# A nanobody against a ribosomal RNA methylase

The starting design is a nanobody (VHH) modelled against an Actinomycetes protein containing a ribosomal RNA adenine methylase transferase N-terminal domain. All structures and outcomes here are computed predictions, not measurements. Numbering is sequential along each chain.

Target: MLPHARTGVHVLSAHAVIRRLIRSSGVGPDDLVIDFGAGPGTITAPLAATGARVLAVERDVAFVHRLTRRFADQPLVKVVHADLRTVPLPGRDFSVVANIPFALSTVLLRRLLNRRRRSLAAADLVVEWGFAQRIVAARTPETAKWSEKYELRVAGRIRRTDFRPVPRVDSAHLVIRRRGRE

Starting nanobody: QVQLQESGGGLVQAGGSLKLSCTASGLDIDDYDMGWFRQIARKKREFVASISNDEGYTNYLDSVKGRFIISRDDAKNTLYLQMNSLKPEDTAVYYCAANNLGFFLSPWEDDIYWGQGTQVTVSS

Co-folded model of the target and the binder:
């Protein structure tokens, strides 16, 4: 595998893990779902098969070109050339299913969970195991505040060998669900 | 039904200023990213500026950056565009737009509400 490994990109290769993420998300027709850091479209493709509107967000221009070609005939999939650190988030309800670069996990969670509008309905994220454990433990003021507005849990462990290239540590399937409003 | 109504257009000399307003009915702009687009005759509608529905992030067309200021007053359900240092090339019909997916994120045309437009003419 050529130099994509040097950018911190680890593509989820285990189909059973991908299927579990999609099933856990419960997305279907009438839903908007975002695949942050879409890469080659490994998660984007099965999300599209649910009938949801899918925004595939990717910063790397080579992946953007590849995604655009792959999904050209799928009008419910839109490819967004953008940085997940700064891309505006929807005002309407949306879900997230994503295998994000691990270095960006904290910034993405802050963007999703610190919003005044709680338009994030659900997230199913692949993050580092230790990171997920710290998030669900809710031992800081910030994570405690998140746990008041969102249910946070680890749904499972993902072995480092389920990725290419292999990351240094195992990952977690982190599940986030909005608690009832009002 | 959603309506976006622009006002504040007109004729101005180069170097002058105008302030556009867009008042919404049938939607609460607090739930929407708001934006301004413009259309010069015989050309495609061009993005000018946007302001997000949370945190107030703004984005501008490069040629207007530093001259135009987008703002929103969600309590009045109104979007503004302060246009300073106007140039003849800014002459266009200006459209207000609302999008609850964000203009940056939403390529689906049916997710955008458009105003009727207001003419801005900058004489040399």
């Amino acid at each position: 595998m050529l130099p994509h490994a040097r950018t911190g990109v680890h593509v989820l290769s285990a189909h059973a893990v991908i299927r579990r993420l999609i099933r856990s998300s419960g997305v279907g027709p009438d839903d908007l779902v975002i695949d942050f850091g879409a890469g080659p479209g490994t998660i984007t493709a099965p999300l599209a098969a649910t009938g949801a509107r899918v925004l595939a967000v990717e910063r790397d221009v080579a992946f953007v070109h590849r995604l655009t070609r792959r999904f050209a005939d799928q009008p419910l999939v839109k490819v967004v050339h953008a940085d997940l650190r700064t891309v505006p988030l929807p005002g309407r309800d949306f879900s997230v299913v994503a295998n994000i670069p691990f270095a960006l996990s904290t910034v993405l969670l802050r963007r999703l969970l610190n919003r005044r509008r709680r338009s994030l309905a659900a997230a199913d994220l692949v993050v580092e195991w230790g990171f997920a454990q710290r998030i669900v433990a809710a031992r800081t003021p910030e994570t405690a505040k998140w746990s008041e507005k969102y249910e946070l849990r680890v749904a499972g462990r993902i072995r480092r060998t389920d990725f290419r290239p292999v990351p240094r540590v195992d990952s977690a399937h982190l599940v986030i669900r909005r608690r009832g409003r009002e | 039904q959603v309506q976006l109504q622009e006002s504040g257009g007109g004729l101005v000399q180069a170097g002058g200023s105008l302030k556009l307003s867009c008042t919404a009915s049938g939607l609460d702009i607090d739930d929407y990213d708001m934006g301004w687009f413009r259309q010069i005759a015989r050309k495609k509608r061009e993005f000018v500026a946007s302001i997000s529905n949370d945190e107030g992030y703004t984005n501008y067309l490069d040629s207007v950056k530093g001259r135009f200021i987008i703002s929103r007053d969600d309590a009045k359900n109104t979007l503004y565009l302060q246009m300073n240092s106007l140039k003849p090339e800014d002459t266009a019909v200006y459209y207000c737009a609302a999008n609850n997916l964000g203009f940056f994120l939403s390529p689906w045309e049916d997710d955008i509400y458009w105003g009727q437009g207001t003419q801005v003419t900058v004489s040399s």

CDR3 lies across the target's strands and an adjoining loop. Its Trp108 rests against target Leu32, Arg53, Leu55, Leu76 and Lys78, while its Asp110 and Asp111 form salt bridges with target Arg53. Aspartates from CDR1 and CDR2 meet target Arg115, Arg116 and Arg117.

Each step edits the best design so far, and its edits are carried forward only if the result ranks higher.

## CDR3 along the target's Pro88–Arg92 loop

Step 1 makes Asp30Ser + Asn99Gly + Asn100Asp. Asp30 pairs with target Arg116 and Arg117, Asn99 has no stable partner, and Asn100 makes backbone hydrogen bonds with target Gly91 and Arg92. The design ranks lower. It cannot be placed reliably, so the loss of Asp30's salt bridges is only a possible cause.

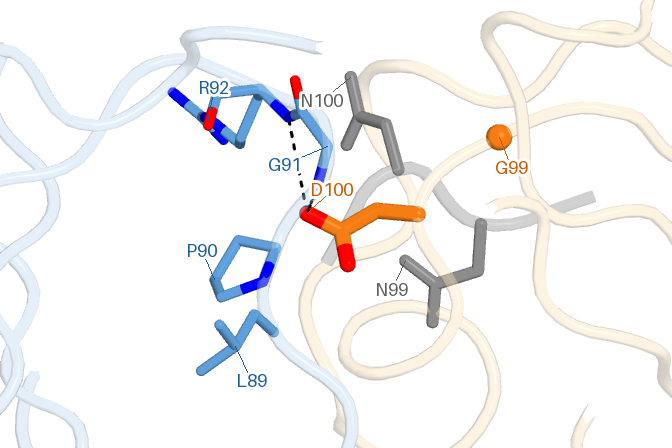
Asn100Asp and Asn99Gly near target Leu89–Arg92, with old side chains gray, new ones orange and target residues blue. Each close-up shows one of several predicted models, with close polar atoms joined by dashes; the description keeps to bonds found in a majority of the models.

Step 2 makes Asn100Asp + Gly102Met + Phe103Leu. Of these, only Asn100 steadily touches the target, at Gly91 and Arg92. Predicted affinity is higher, and the edits are kept. Asp100 forms a salt bridge with target Arg92, Leu103 meets target Pro88, and Met102 reaches target Ile34, Leu55, Val57, Val80, Val87 and Pro90. Covering this hydrophobic patch probably helps, though no single edit can be credited.

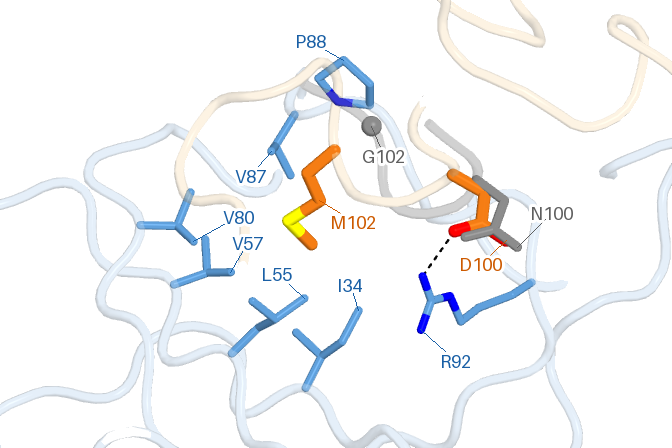
Gly102Met and Asn100Asp with target Ile34, Leu55, Val80, Val87 and Arg92.

## CDR2 and CDR3 around target Pro88

In step 3, Asn53Phe + Tyr57Leu + Ser106Val, Asn53 only grazes target Leu89–Gly91 and Arg115, and Tyr57 skims target Thr86, Pro88 and Arg111. Ser106 touches target Lys78 and hydrogen-bonds to the backbone of target Val79. The set is predicted to be beneficial and is carried forward. Phe53 lies against target Pro90, Gly91, Arg115 and Arg117, Leu57 against target Pro88, and Val106 against target Leu55 and Lys78. Closer nonpolar packing may outweigh the lost hydrogen bond.

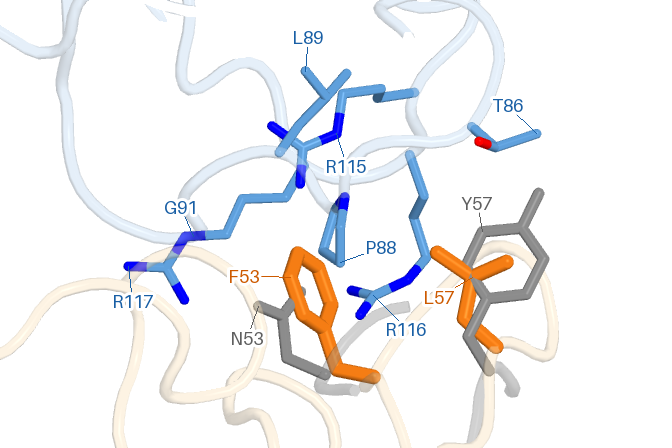
Asn53Phe and Tyr57Leu with target Pro88, Gly91, Arg115 and Arg117.

Step 4, Leu103Phe, changes a residue resting against target Pro88. The edit is expected to reduce affinity. Phenylalanine still touches the proline, but binder Pro107 loses target Lys78, suggesting that the larger ring shifts CDR3.

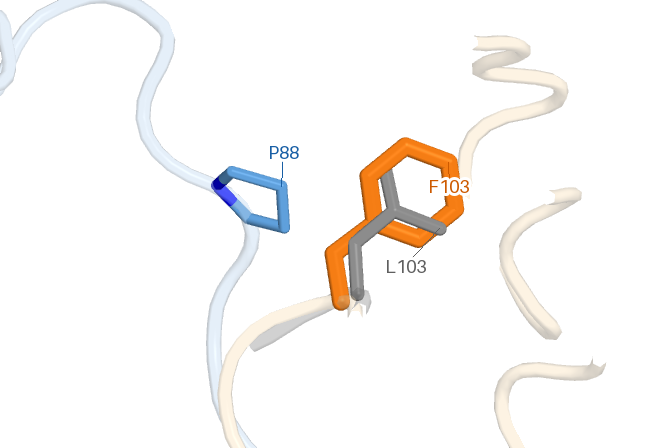
Leu103Phe beside target Pro88.

Step 5 is Leu57Ala + Leu103Met + Val106Ile. Both leucines touch target Pro88, and Val106 touches target Leu55 and Lys78. This combination ranks lower. Met103 keeps its contact and Ile106 adds target Val80, but Ala57 appears too short to reach the proline, which may be the cost.

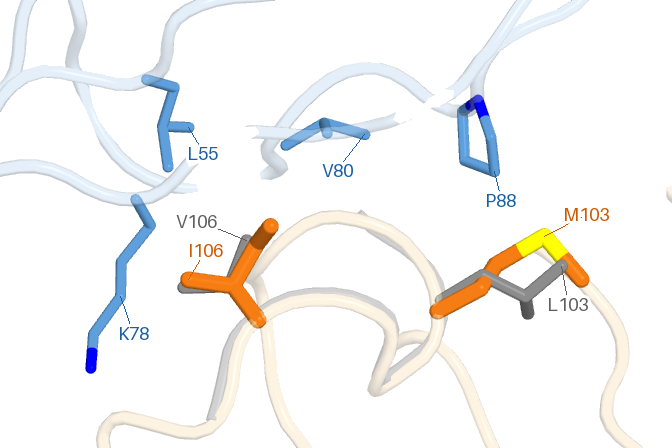
Val106Ile and Leu103Met with target Leu55, Lys78, Val80 and Pro88.

Step 6, Asp54Gln + Leu57Asn + Leu103Phe, replaces the same two leucines and the aspartate paired with target Arg115. Predicted affinity is far lower, and no dependable binding geometry emerges. A lost charge and a polar group beside proline could add to the cost already seen for Phe103.

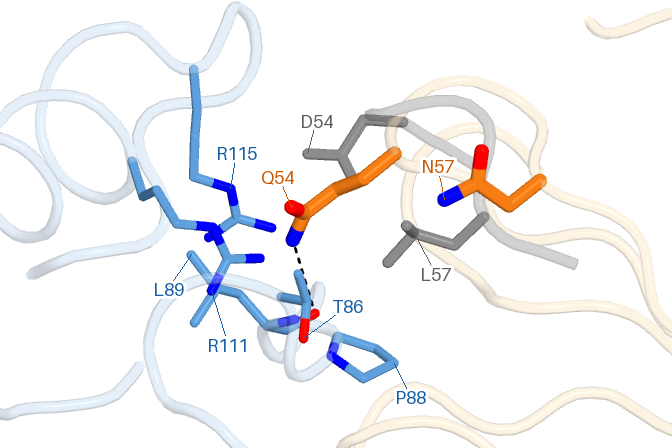
Asp54Gln and Leu57Asn with target Pro88, Arg111 and Arg115.

## Between target Arg92 and Arg115

Step 7 makes Leu101Asp + Leu105Met. Leu101 contacts target Leu32, Pro90 and Arg92, while Leu105 contacts target Pro88. The pair is predicted to be strongly deleterious, leaving the nanobody's placement uncertain. Despite the nearby arginine, a carboxylate may be costly to bury among nonpolar neighbours.

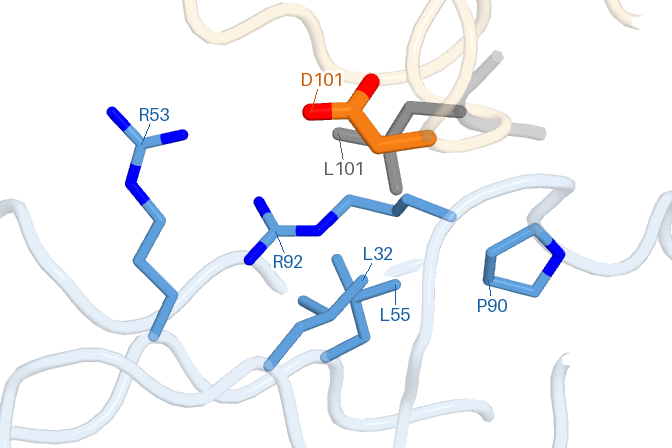
Leu101Asp with target Leu32, Pro90 and Arg92.

Step 8 combines Phe53Glu + Met102Leu + Asp111Gln. Phe53 touches target Pro90, Gly91, Arg115 and Arg117, Met102 covers the hydrophobic patch, and Asp111 bridges target Arg53 and Arg92. The result ranks far lower. Without a trustworthy model of the complex, altered packing cannot be separated from lost salt bridges.

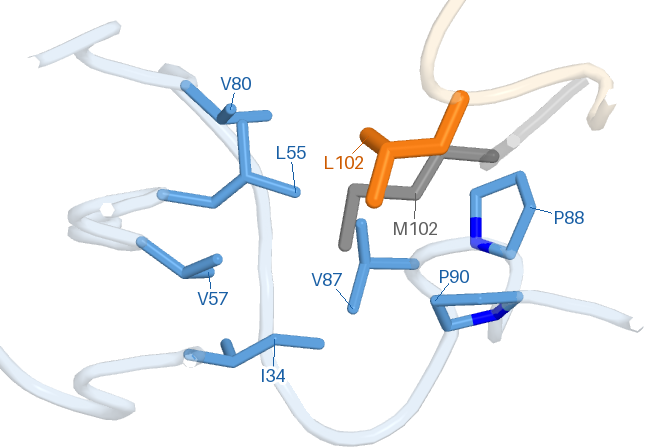
Met102Leu with target Ile34, Leu55, Val80 and Val87.

Step 9 is Phe53Tyr + Glu55Thr + Leu103Met. Phe53 sits as before, Glu55 pairs with target Arg111, and Leu103 touches target Pro88. Together the edits are predicted to be harmful. Tyr53 hydrogen-bonds to target Arg115 and the Pro90 backbone, and Met103 keeps its contact, but Thr55 has no partner and binder Leu57 leaves target Pro88. The new hydrogen bonds may not repay the lost salt bridge and packing.

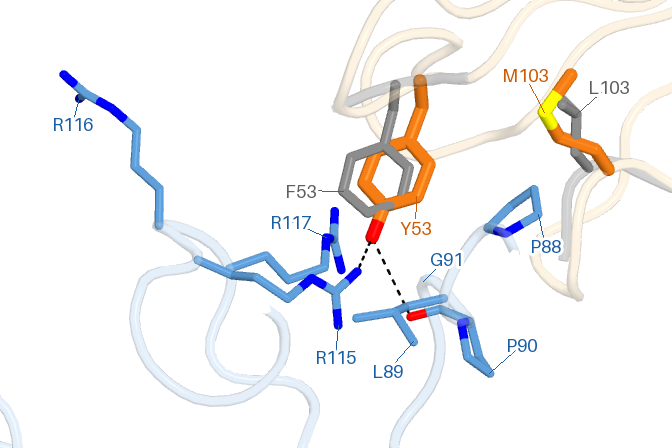
Phe53Tyr and Leu103Met with target Pro88, Pro90, Arg115 and Arg117.

Step 10, Phe53Tyr + Asp54Asn + Asp111Asn, alters the same ring along with the acids paired with target Arg115, Arg53 and Arg92. It is expected to reduce affinity greatly, and the contacts become uncertain. Asparagine keeps roughly aspartate's shape, so lost charge is a plausible cause, although the tyrosine is not tested alone.

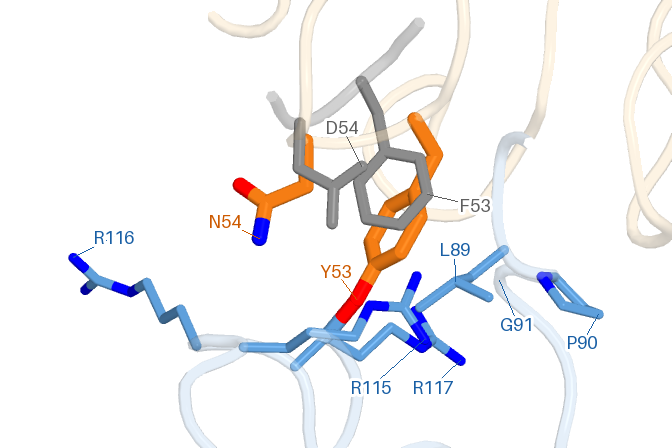
Phe53Tyr and Asp54Asn with target Pro90, Gly91 and Arg115–Arg117.

## CDR1, CDR2 and the interface rim

Step 11, Asp33Gly, removes a side chain with no lasting target contact. The design ranks higher, so Gly33 stays. Glycine has no partner either, but binder Ser52 gains target Pro88 and binder Pro107 gains a backbone hydrogen bond to target Lys78, while some other CDR3 packing fades. The effect seems indirect, and the contacts do not clearly explain it.

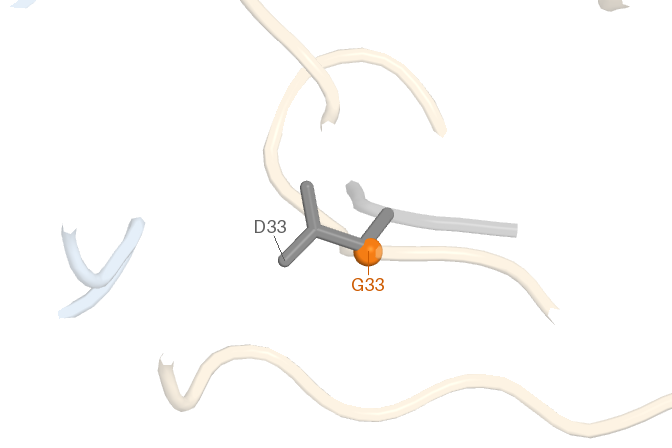
Asp33Gly, with no target residue close enough to be drawn.

Step 12, Ser52Asn, changes the serine now touching target Pro88. This edit is predicted to be very harmful, and the nanobody no longer settles into a reliable position. There may be room here only for a small side chain.

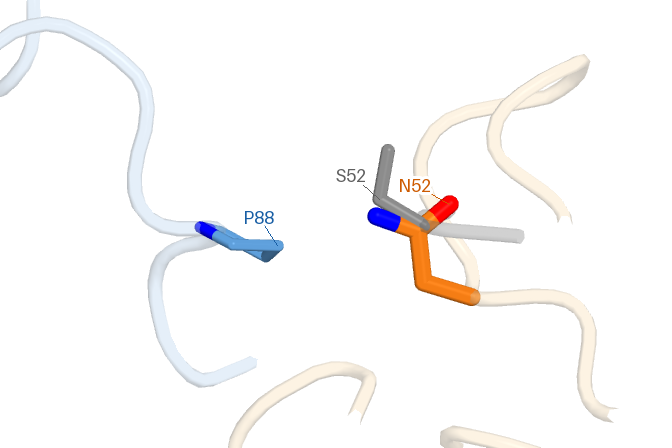
Ser52Asn beside target Pro88.

Step 13 makes Asp31Tyr + Asp110Glu. Asp31 forms a salt bridge with target Arg117, while Asp110 by now has no steady partner. The pair is expected to enhance affinity and is retained. Tyr31 lies against target Arg117, Glu110 pairs with target Arg53, and binder Asp100 gains a backbone hydrogen bond with target Arg92. Glutamate's longer reach may help, while an aromatic ring can suit arginine even without a charge.

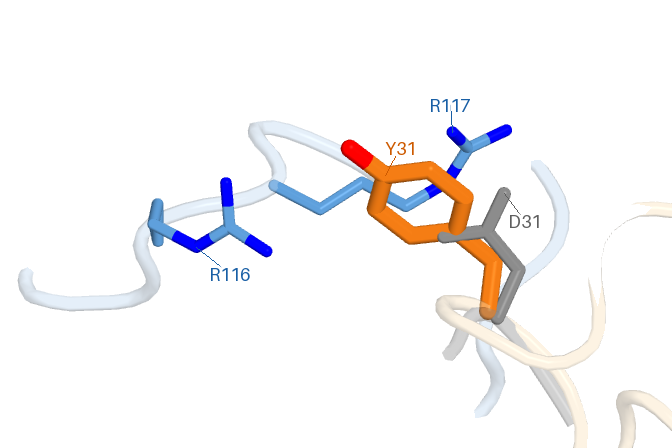
Asp31Tyr with target Arg116 and Arg117.

## The middle of CDR3 and its flanks

In step 14, Tyr31Asp + Met102Leu + Pro107Gly, Tyr31 touches target Arg117, Met102 covers the hydrophobic patch, and Pro107 just brushes target Lys78. Predicted affinity is much lower. Asp31 recovers its salt bridge. Leu102 touches target Leu55, Val80, Leu89 and Pro90 but misses target Ile34, Val57, Val87 and Pro88. The shorter, branched leucine probably fits less deeply, and glycine may loosen the loop.

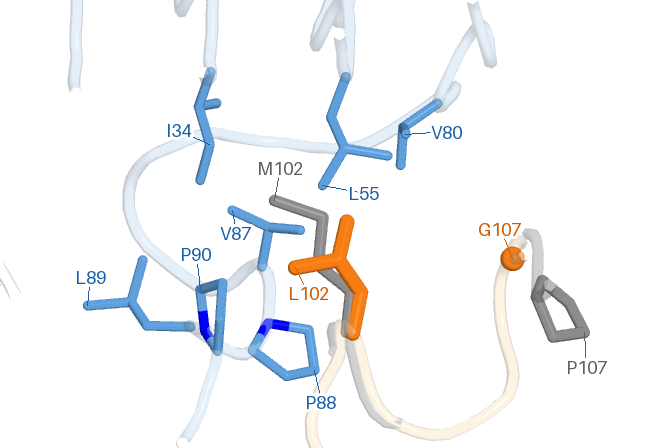
Met102Leu and Pro107Gly with target Ile34, Leu55, Val80 and Val87–Pro90.

Step 15 is Asp100Thr. Asp100 makes backbone hydrogen bonds with target Gly91 and Arg92, plus a salt bridge with that arginine. The variant ranks far lower. Threonine keeps the backbone bonds, but the salt bridge disappears, as does the one from binder Asp111 to the same arginine. This single edit suggests that negative charge at position 100 helps organize the site.

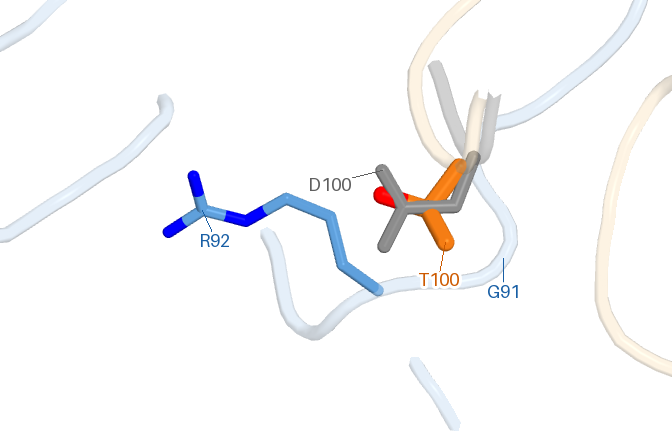
Asp100Thr with target Gly91 and Arg92.

Step 16, Asp100Phe + Leu101Phe, replaces two residues in contact with target Arg92. The change is predicted to be highly deleterious. Both rings touch the arginine, and Phe101 adds target Leu32, but position 100 loses its salt bridge and backbone bond to target Arg92. Binder Met102 also loses target Ile34, Val57 and Val80, so the added bulk may displace the loop.

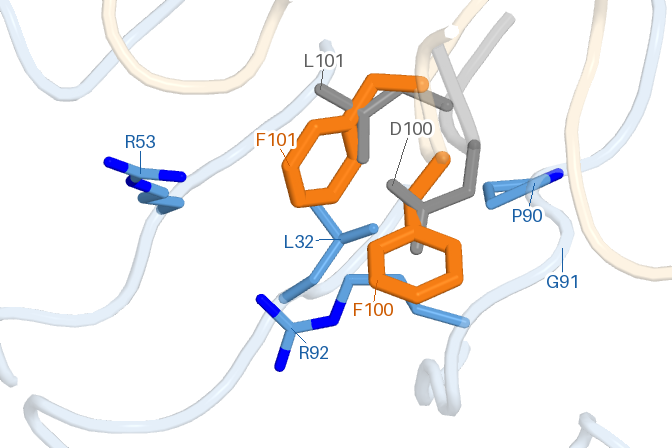
Leu101Phe and Asp100Phe with target Leu32, Gly91 and Arg92.

Step 17 makes Leu57Ile + Leu101Phe + Met102Gln, at residues touching target Pro88, target Arg92 and the hydrophobic patch, respectively. The design ranks lower. Ile57 adds target Thr86 and Phe101 keeps the arginine contact. Gln102 touches target Pro88 and hydrogen-bonds to the backbone of target Leu89, but leaves the rest of the patch, which probably suits a polar amide poorly.

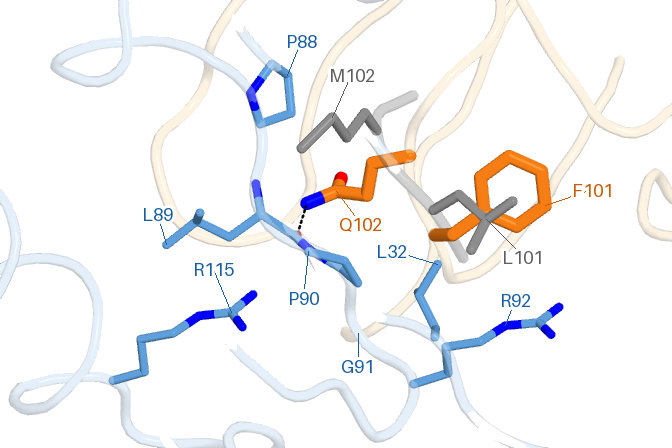
Met102Gln and Leu101Phe with target Leu32 and Pro88–Arg92.

Step 18, Tyr31Phe + Leu57Tyr + Leu105Ile, changes residues touching target Arg117, Pro88 and Val80, respectively. Predicted affinity is far lower. Phe31 keeps its contact, but Tyr57 trades target Pro88 for Thr86, and Ile105 hardly reaches the target. Side-chain shape appears to matter as well as hydrophobicity, though the edits' effects cannot be separated.

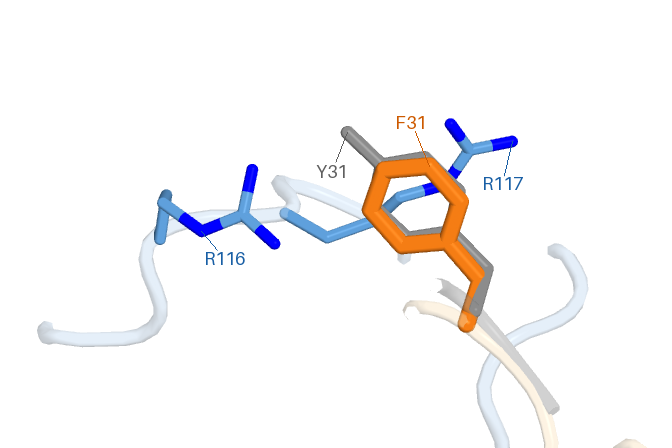
Tyr31Phe with target Arg116 and Arg117.

## The whole interface

The best design overall comes from step 13 and ranks far higher than the start, with a confidently predicted interface. It carries Asp31Tyr + Asp33Gly + Asn53Phe + Tyr57Leu + Asn100Asp + Gly102Met + Phe103Leu + Ser106Val + Asp110Glu.

Final nanobody: QVQLQESGGGLVQAGGSLKLSCTASGLDIDYYGMGWFRQIARKKREFVASISFDEGLTNYLDSVKGRFIISRDDAKNTLYLQMNSLKPEDTAVYYCAANDLMLFLVPWEEDIYWGQGTQVTVSS

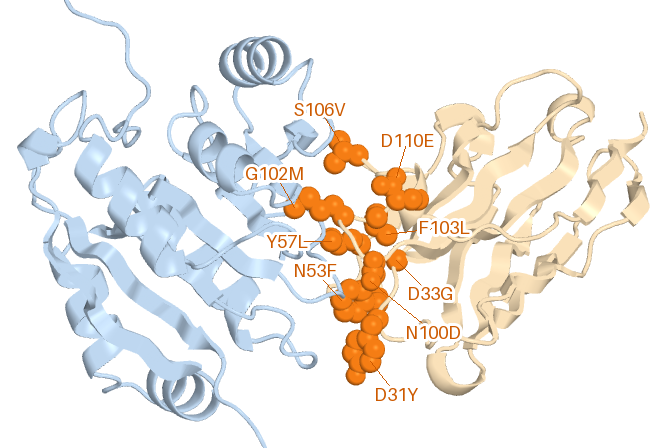
The final complex, with the target pale blue, the binder pale orange and side chains that differ from the start as orange spheres.

The predictions favor a nonpolar centre bordered by acids. A long, flexible Met102 covers the target's hydrophobic patch, Leu57 and Leu103 meet target Pro88, and Leu105, Val106 and the unedited Trp108 lie over the strands. Aromatic rings suit position 53, against target Pro90 and Gly91, and position 31, against target Arg117. Binder Asp100, Glu110 and Asp111 engage target Arg92 and Arg53, while binder Asp54 and Glu55 engage target Arg115 and Arg111.

Single edits give the clearest predicted preferences: glycine over aspartate at 33, serine over asparagine at 52, aspartate over threonine at 100, and leucine over phenylalanine at 103. More tentatively, the combined edits argue against neutralizing positions 54, 55 and 111, placing a charge at 101, putting branched or polar side chains at 102, or replacing the leucines at 57 and 105.